# Fitting a minibinder to a DUF1462 protein

This site on a DUF1462 family protein from Thermicanus poses a mixed chemical problem. A tryptophan, a leucine and several prolines offer a nonpolar surface, but charged side chains and backbone polar groups lie alongside. Our 79-residue minibinder has to cover the former without leaving the latter stripped of water and short of partners.

Target sequence: MKPLEIIVIGSENYCATCIGAPSSRETASWLQSALSRRYDPSQFFVRYIDMDSVSGEEGISFLKDIEGDPFYPVIVIGGRVVSEGPPSLKGLYQELEQVGLKAKQKTSLAGG

Starting binder: SDAEIRRIGRERYGVPEEHAQVVLDVLTPENRAKFVDLVLSGKLPTSDFHDLAIGARIMKSPEMQPEFNEDFESIAAAN

The two are predicted to dock like this:
Amino acid sequence: MKPLEIIVIGSENYCATCIGAPSSRETASWLQSALSRRYDPSQFFVRYIDMDSVSGEEGISFLKDIEGDPFYPVIVIGGRVVSEGPPSLKGLYQELEQVGLKAKQKTSLAGG
Amino acid sequence: SDAEIRRIGRERYGVPEEHAQVVLDVLTPENRAKFVDLVLSGKLPTSDFHDLAIGARIMKSPEMQPEFNEDFESIAAAN
């Protein structure tokens, strides 16, 4: 089975004055680590799209349904935007489990 | 102390003191004590310090802080 692709879309020029907010690239890196604490990494893969690079052309397609300026980071699962701005882990857990990802069992070594 | 944790974050991990302070502010008192102990003992991996600093800024709102603390507890249990 192919791992689920989780796309994080961002712009390095989005907001230089957004005090206290992590960059979209930082958020993507963090999501890979945070989701790996709940889901086996074989089930998913986080990919970052930089809107300021050549890869930004792909990002335009995902953002077409957002009017006005996107609120980065934008998270796409299954071709649909599921989050704009700082993500909620619990919200992402719900989206991922609806498409079939299985959370790790806390007692898997001892049985359950 | 907070100042010591901020200095270690800046000097050893390249994390701005402001970002390390958000971690300290968002953690419950019990989790803050564990975080401080892990940092001072050198048991907290560099990648986990960076992840906590990013995660704290994402989840700093009161509604999100319980999620951050749960994630911290997972990191702490692994060390």

Every structure and outcome here is a computational prediction, not a measurement. Each design is made from, and judged against, the best so far, which I call the template. The binder residues discussed lie between positions 45 and 75, mostly on helices 4 and 5; all others named are the target's.

## 1. R57S and E67K

On helix 4, the binder's Arg57 lies against the target's Gly20 and Pro22 and pairs with Glu26. On helix 5, Glu67 hydrogen-bonds to Ser88 and the backbone of Leu89 and Lys90. The predicted effect on binding is a large reduction. No reliable arrangement emerges; I suspect that lysine suits neither those backbone groups nor the charge of Lys90, though losing Arg57 may contribute.

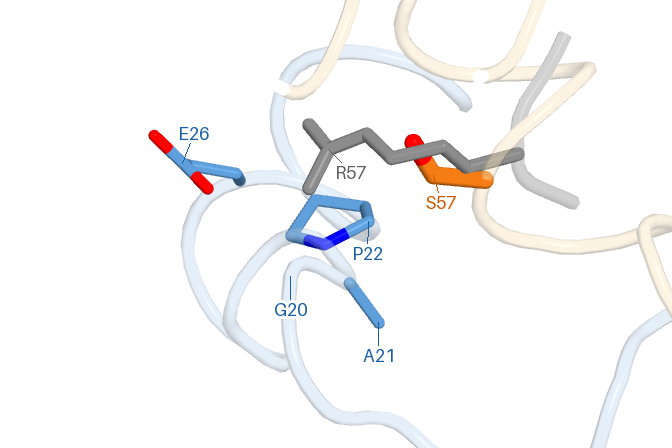
R57S near Gly20, Pro22 and Glu26, with the old side chain gray, the new one orange and target residues blue. Here and below, any dashes link polar atoms that lie close in one sampled model; the discussion ignores those that don't recur across predictions.

## 2. I54A and E67R

Ile54 rests on the target's Pro22, Glu26 and Trp30, while Glu67 holds the stretch from Ser88 to Lys90. With these substitutions, the complex is predicted to form far less readily. The binder cannot be placed with confidence, plausibly because alanine gives up nonpolar cover while arginine reverses a useful charge.

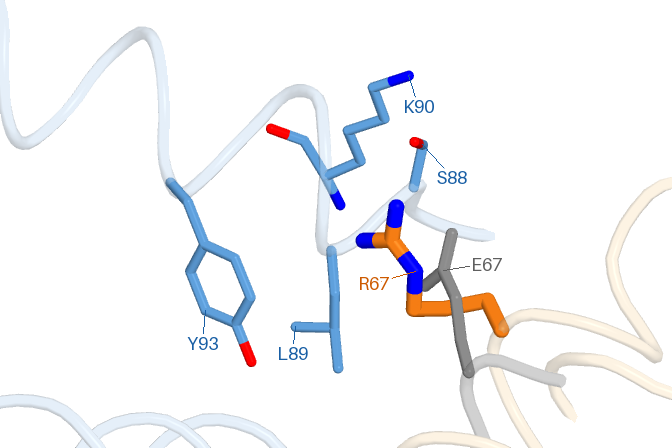
E67R beside the target's Ser88, Leu89 and Lys90.

## 3. E67R and D71L

Both helix 5 acids face basic target residues: Glu67 touches Lys90, and Asp71 forms a salt bridge with Arg37. The modelled association is strongly disfavored relative to the template. No dependable complex results, which suggests that this basic edge needs acidic partners.

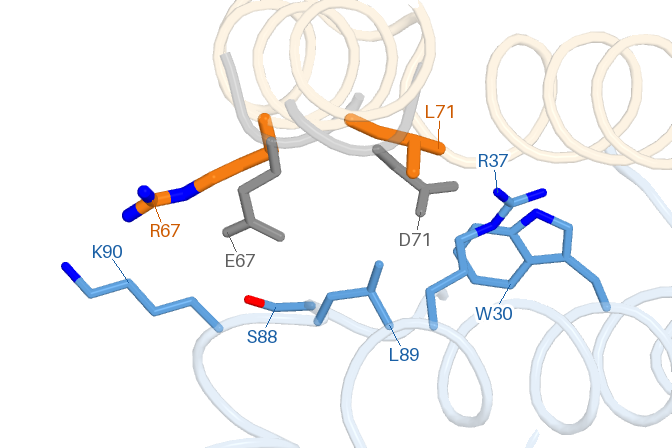
E67R and D71L with the target's Arg37, Leu89 and Lys90.

## 4. E67D and S74T

Glu67, the partner of Ser88, Leu89 and Lys90, is shortened, and Ser74, which only grazes Arg37, gains a methyl group. Binding is predicted to be better, and this becomes the template.

Asp67 forms a salt bridge with Lys90, and Thr74 leans on Arg37. Elsewhere, Ile58 reaches Pro86, Asp71 meets Leu89, and a backbone hydrogen bond links Asp51 with Trp30, although Arg57 parts from Glu26. The shorter acid may let the helices sit closer, but either substitution could be responsible.

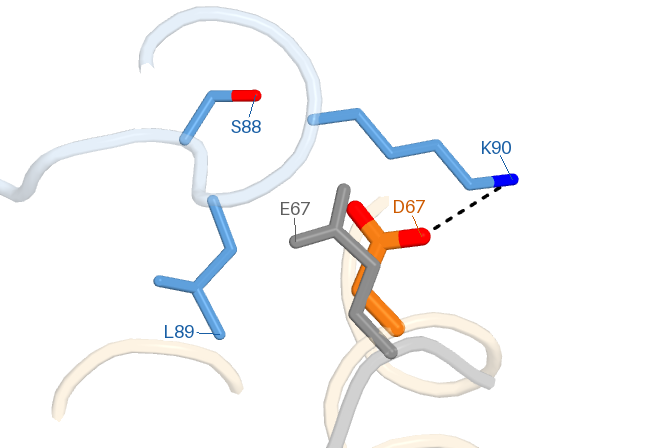
E67D with the target's Ser88, Leu89 and Lys90.

## 5. D51A and D71E

Asp51 engages the target's Trp30 and Ser33, Asp71 touches Leu89, and both pair with Arg37. The computed interaction loses much of the template's strength. Ala51 and Glu71 make only glancing contacts, both bridges to Arg37 disappear, and packing at Pro86, Ser88 and Leu89 recedes. The two aspartates may jointly position the helices.

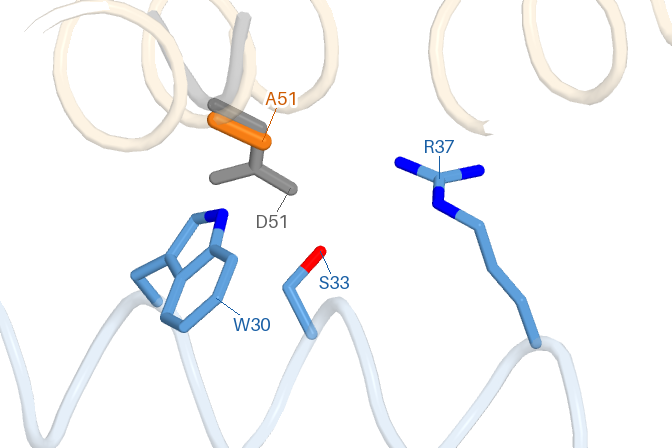
D51A facing the target's Trp30, Ser33 and Arg37.

## 6. A53V and M64K

Ala53 has no persistent contact with the target, and Met64 lies against Ser88. The predicted effect is an improvement, so both substitutions are carried forward. Lys64 hydrogen-bonds to the backbone of Pro86, presumably securing that loop. Val53 still has no regular partner, although an indirect contribution cannot be excluded.

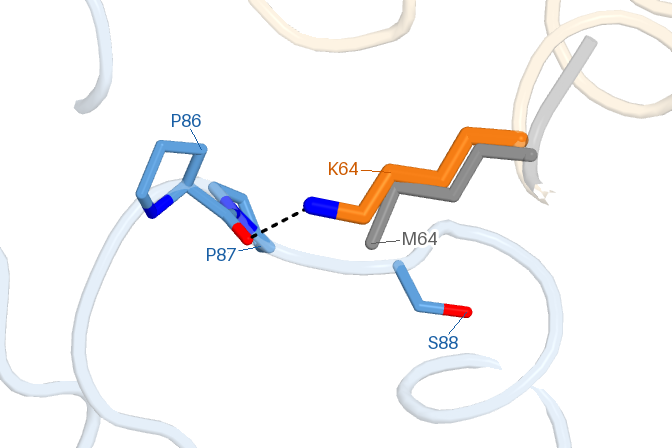
M64K beside the target's Pro86, Pro87 and Ser88.

## 7. R57D and K64L

In this template, Arg57 rests on the target's Pro22 and Lys64 bonds to the Pro86 backbone. Upon substitution, the complex is expected to form less readily. Asp57 still touches Pro22, while Leu64 trades the hydrogen bond for packing from Pro86 to Ser88. Repulsion between Asp57 and nearby Glu26 is a possible cause, but this pair does not isolate it.

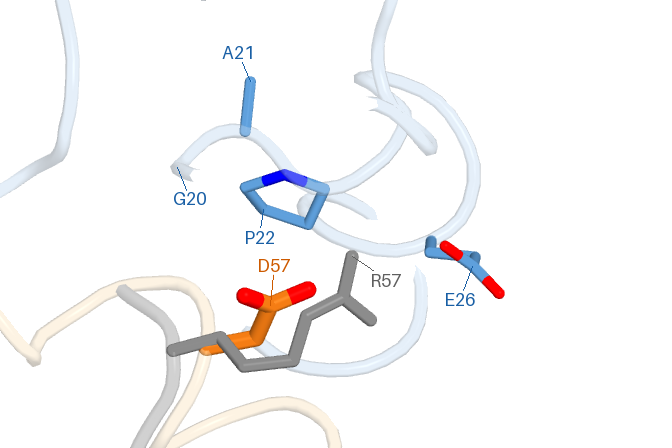
R57D near the target's Pro22 and Glu26.

## 8. R57K and D71M

Arg57 contacts Pro22, and Asp71 bridges to Arg37 while touching Leu89. For this variant, predicted association is heavily disfavored. Lys57 keeps Pro22 and Met71 lies against Trp30 and Leu89, but Asp67 loses a hydrogen bond to the Lys90 backbone. Although the binder's Asp48 picks up Arg37, it apparently cannot stand in for Asp71.

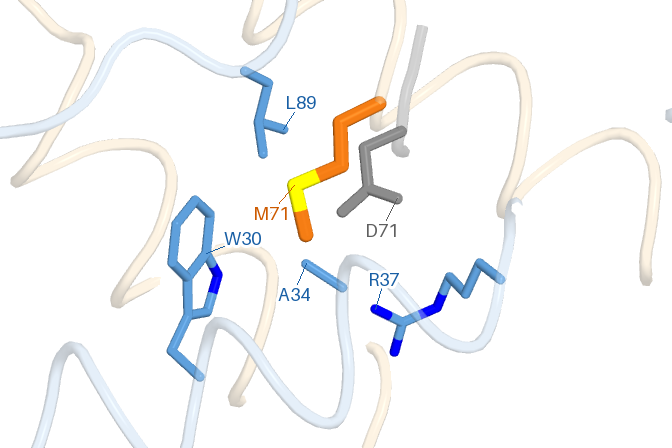
D71M among the target's Trp30, Arg37 and Leu89.

## 9. D51E and R57L

Asp51 meets Trp30 through packing and a backbone hydrogen bond, and pairs with Arg37; Arg57 sits on Pro22. If both are replaced, binding is expected to be much poorer. Leu57 retains Pro22, and Glu51 bonds to Ser33 and Arg37 but leaves Trp30. I infer that length matters at position 51 as well as charge.

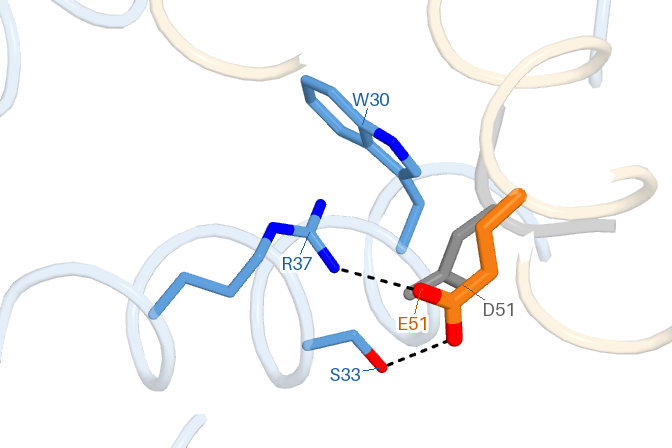
D51E with the target's Trp30, Ser33 and Arg37.

## 10. I58M and P66E

Ile58 nestles among the target's Pro22, Thr27, Trp30, Pro86 and Pro87, whereas Pro66 has no consistent partner. The modelled interaction weakens greatly against the template. Met58 keeps those neighbors except Pro86, Glu66 pairs with Lys90, and Arg57 gains bonds to Ala21 and Glu26. The contacts do not explain so large a loss.

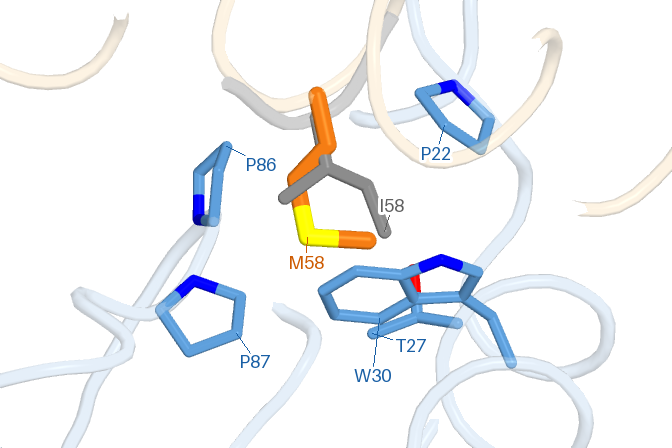
I58M among the target's Pro22, Trp30, Pro86 and Pro87.

## 11. G55D and R57N

Gly55 just brushes the target's Trp30, and Arg57 covers Pro22. The computed effect is a severe reduction in binding. With no trustworthy placement, I can only suggest that aspartate forces bulk and charge against the indole ring, where glycine leaves room.

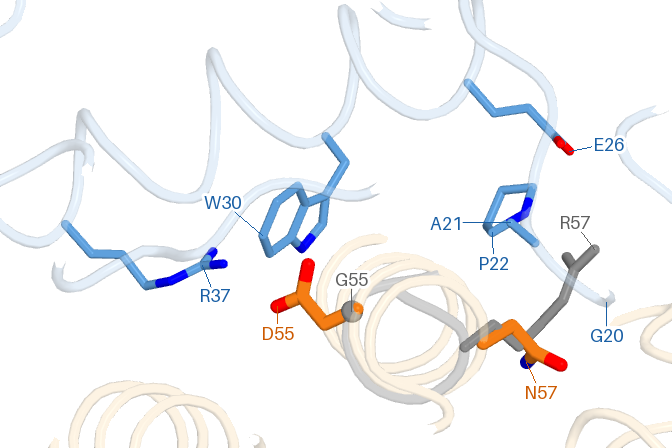
G55D and R57N laid onto the earlier design's pose, near the target's Pro22, Glu26 and Trp30.

## 12. D67I and D71Q

Asp67 touches Lys90 and bonds to its backbone, while Asp71 engages Arg37 and Leu89. With both acids neutralized, the complex is predicted to form far less readily. The binder finds no convincing position, echoing design 3 and suggesting that at least one of these carboxylates anchors helix 5.

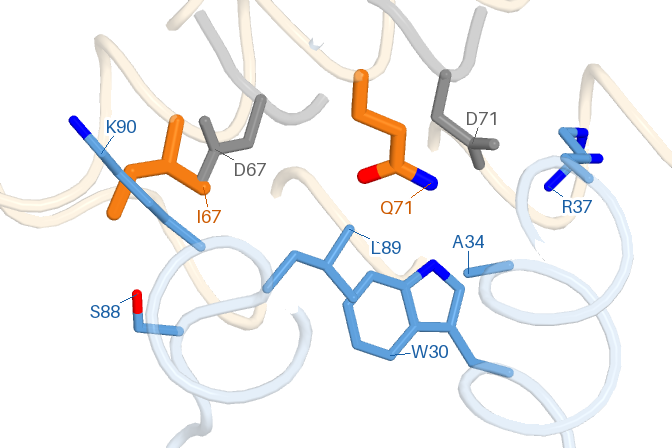
D67I and D71Q with the target's Arg37, Leu89 and Lys90.

## 13. G55A and K64M

Gly55 skims Trp30, and Lys64, here returned to methionine, bonds to the Pro86 backbone. Modelled association is strongly disfavored. Ala55 presses on Trp30, and Met64 scarcely reaches Pro87 and Ser88. Despite new salt bridges elsewhere, Asp51 loses its hydrogen bond with Trp30, Ile58 leaves Pro86 and Met59 leaves Leu89. Even a methyl group may wedge the surfaces apart, compounding the loss of Lys64.

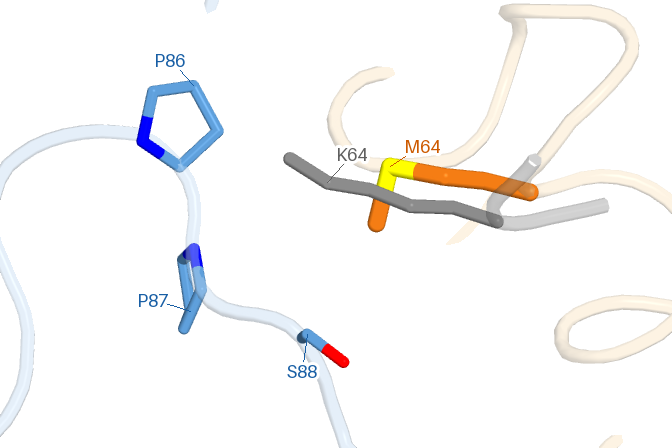
K64M beside the target's Pro86, Pro87 and Ser88.

## 14. M59F and K60V

In the loop between the helices, Met59 contacts the target's Trp30 and Leu89, and Lys60 hydrogen-bonds to the Gly20 backbone. Binding is predicted to be much poorer. Phe59 keeps the same partners, but Val60 has no lasting contact and Ile58 loses Pro86. The rigid ring, the missing hydrogen bond or both could be responsible.

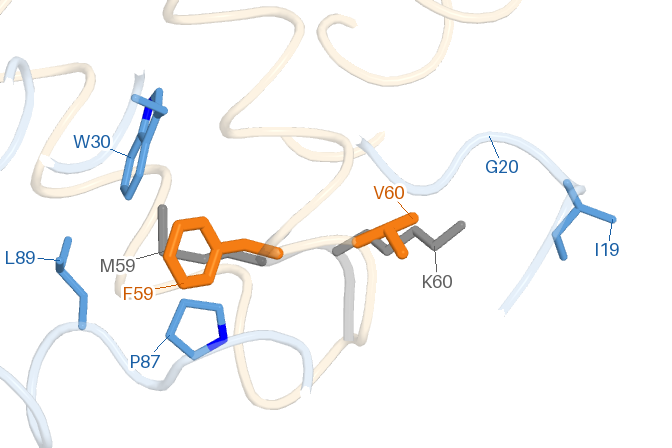
M59F and K60V with the target's Gly20, Trp30 and Leu89.

## 15. I54Y and I58F

Both isoleucines cover Pro22 and Trp30, with Ile54 extending to Glu26 and Ile58 to Thr27, Pro86 and Pro87. The aromatic variant's computed interaction loses a great deal of strength. No credible docking remains, probably because the rings overfill the space between helix 4 and the target.

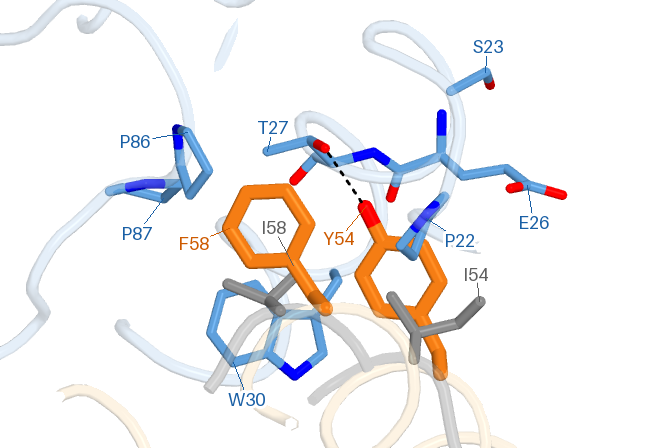
I54Y and I58F around the target's Pro22, Trp30 and Pro87.

## 16. P45S and K64L

Pro45 sits in a binder loop without sustained target contact, and Lys64 bonds to the Pro86 backbone. The predicted effect is an improvement, giving a new template.

Leu64 rests against Pro86 and Ser88, Arg57 gains a hydrogen bond to the Gly20 backbone, and Glu70 pairs with Lys90. Ser45 has no stable partner but may relax its loop. Since design 7 also carries Leu64, Asp57 now looks the likelier liability there, although leucine alone cannot be credited here.

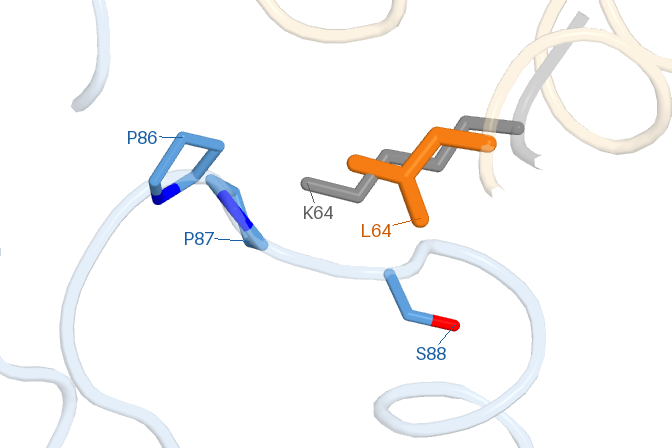
K64L beside the target's Pro86, Pro87 and Ser88.

## 17. D51I and E70Y

Asp51 holds the target's Trp30 and Arg37, and Glu70 bridges to Lys90. Upon these substitutions, the modelled complex forms far less readily. Ile51 touches Ser33, Ala34 and Arg37, and Tyr70 lies along Lys90, but neither supplies a charge. Asp48 again takes up Arg37, and contacts with Leu89 thin out. Packing seems a poor replacement for these salt bridges.

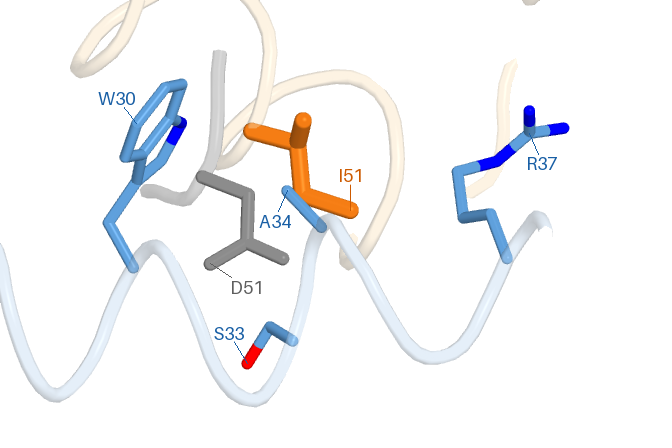
D51I with the target's Trp30, Ser33, Ala34 and Arg37.

## 18. I58L and K60M

Ile58 spans Pro22, Thr27, Trp30, Pro86 and Pro87, while Lys60 now only grazes Ile19 and Gly20. Predicted association is disfavored relative to the template. Leu58 loses Pro86 and Pro87, and Met60 makes no regular contact. Because leucine and isoleucine are the same size, branching may be what counts.

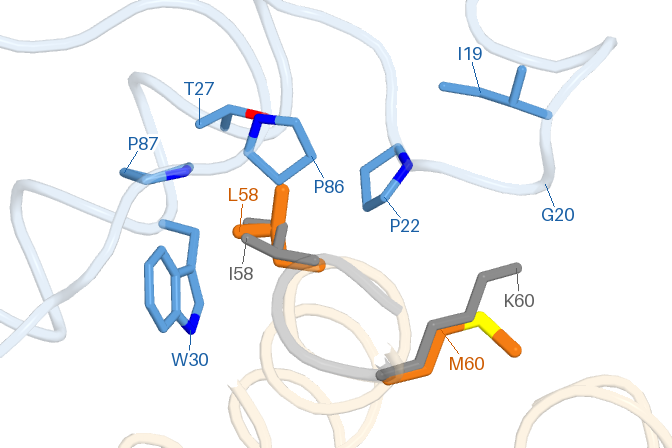
I58L and K60M near the target's Gly20, Trp30, Pro86 and Pro87.

## 19. R57M and I58L

Arg57 bonds to the Gly20 backbone and touches Pro22, and Ile58 occupies the proline-lined patch beside Trp30. With both replaced, binding is expected to be poorer. Met57 lies along Gly20, Ala21 and Pro22 without the hydrogen bond. Leu58 reaches Pro87 but again misses Pro86, a plausible shared weakness with design 18.

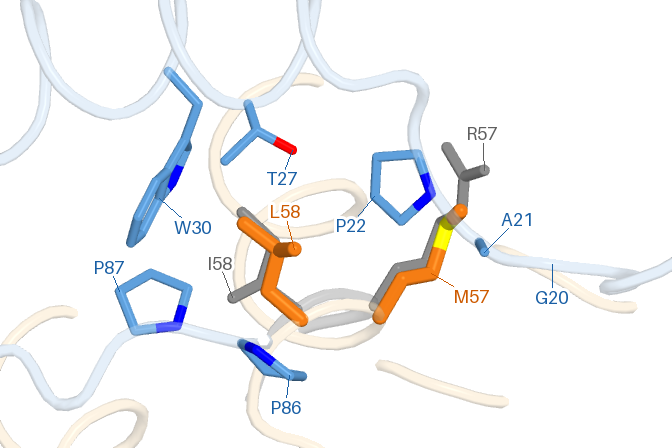
R57M and I58L with the target's Gly20, Pro22, Trp30 and Pro86.

## What the target wants from a binder

The best is design 16, which carries P45S, A53V, M64L, E67D and S74T relative to the start. It is predicted to bind far better than the starting binder, through a confidently modelled interface.

Final binder: SDAEIRRIGRERYGVPEEHAQVVLDVLTPENRAKFVDLVLSGKLSTSDFHDLVIGARIMKSPELQPDFNEDFETIAAAN

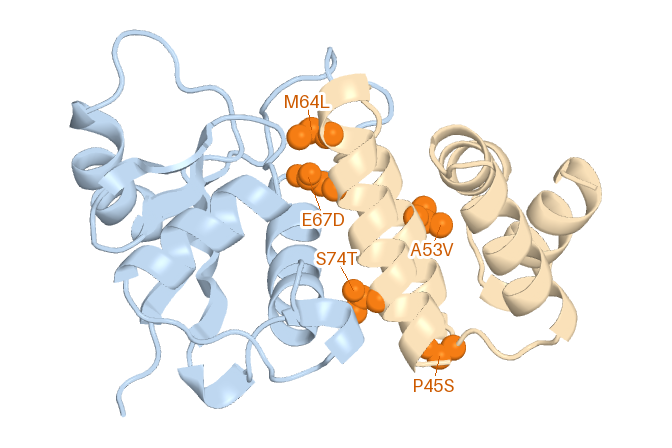
The final complex, with the target pale blue, the binder pale orange and side chains that differ from the start as orange spheres.

Because substitutions come in pairs, preferences at single positions remain inferences. The predictions favor a closely fitted nonpolar center, with the binder's Ile54 and Ile58 over the target's Pro22 and Trp30, Met59 against Trp30 and Leu89, and Gly55 leaving room for the indole. Of the residues tried at position 58, only isoleucine is seen to reach Pro86.

Around this center, they favor short acids: Asp51 and Asp71 for the target's Arg37, and Asp67 for Ser88 and the backbone of Leu89 and Lys90. Glu70 adds a bridge to Lys90, while Thr74 and Ile75 rest against Arg37. At the rim, Arg57 suits Gly20 and Pro22, and position 64 can meet Pro86 with either leucine or lysine.

The predictions argue against neutralizing or lengthening those aspartates, placing a positive charge at 67 or an acid at 57, adding a side chain at 55, and crowding the center with aromatic rings. Extra salt bridges at the edge do not appear to compensate for a disturbed fit around Trp30.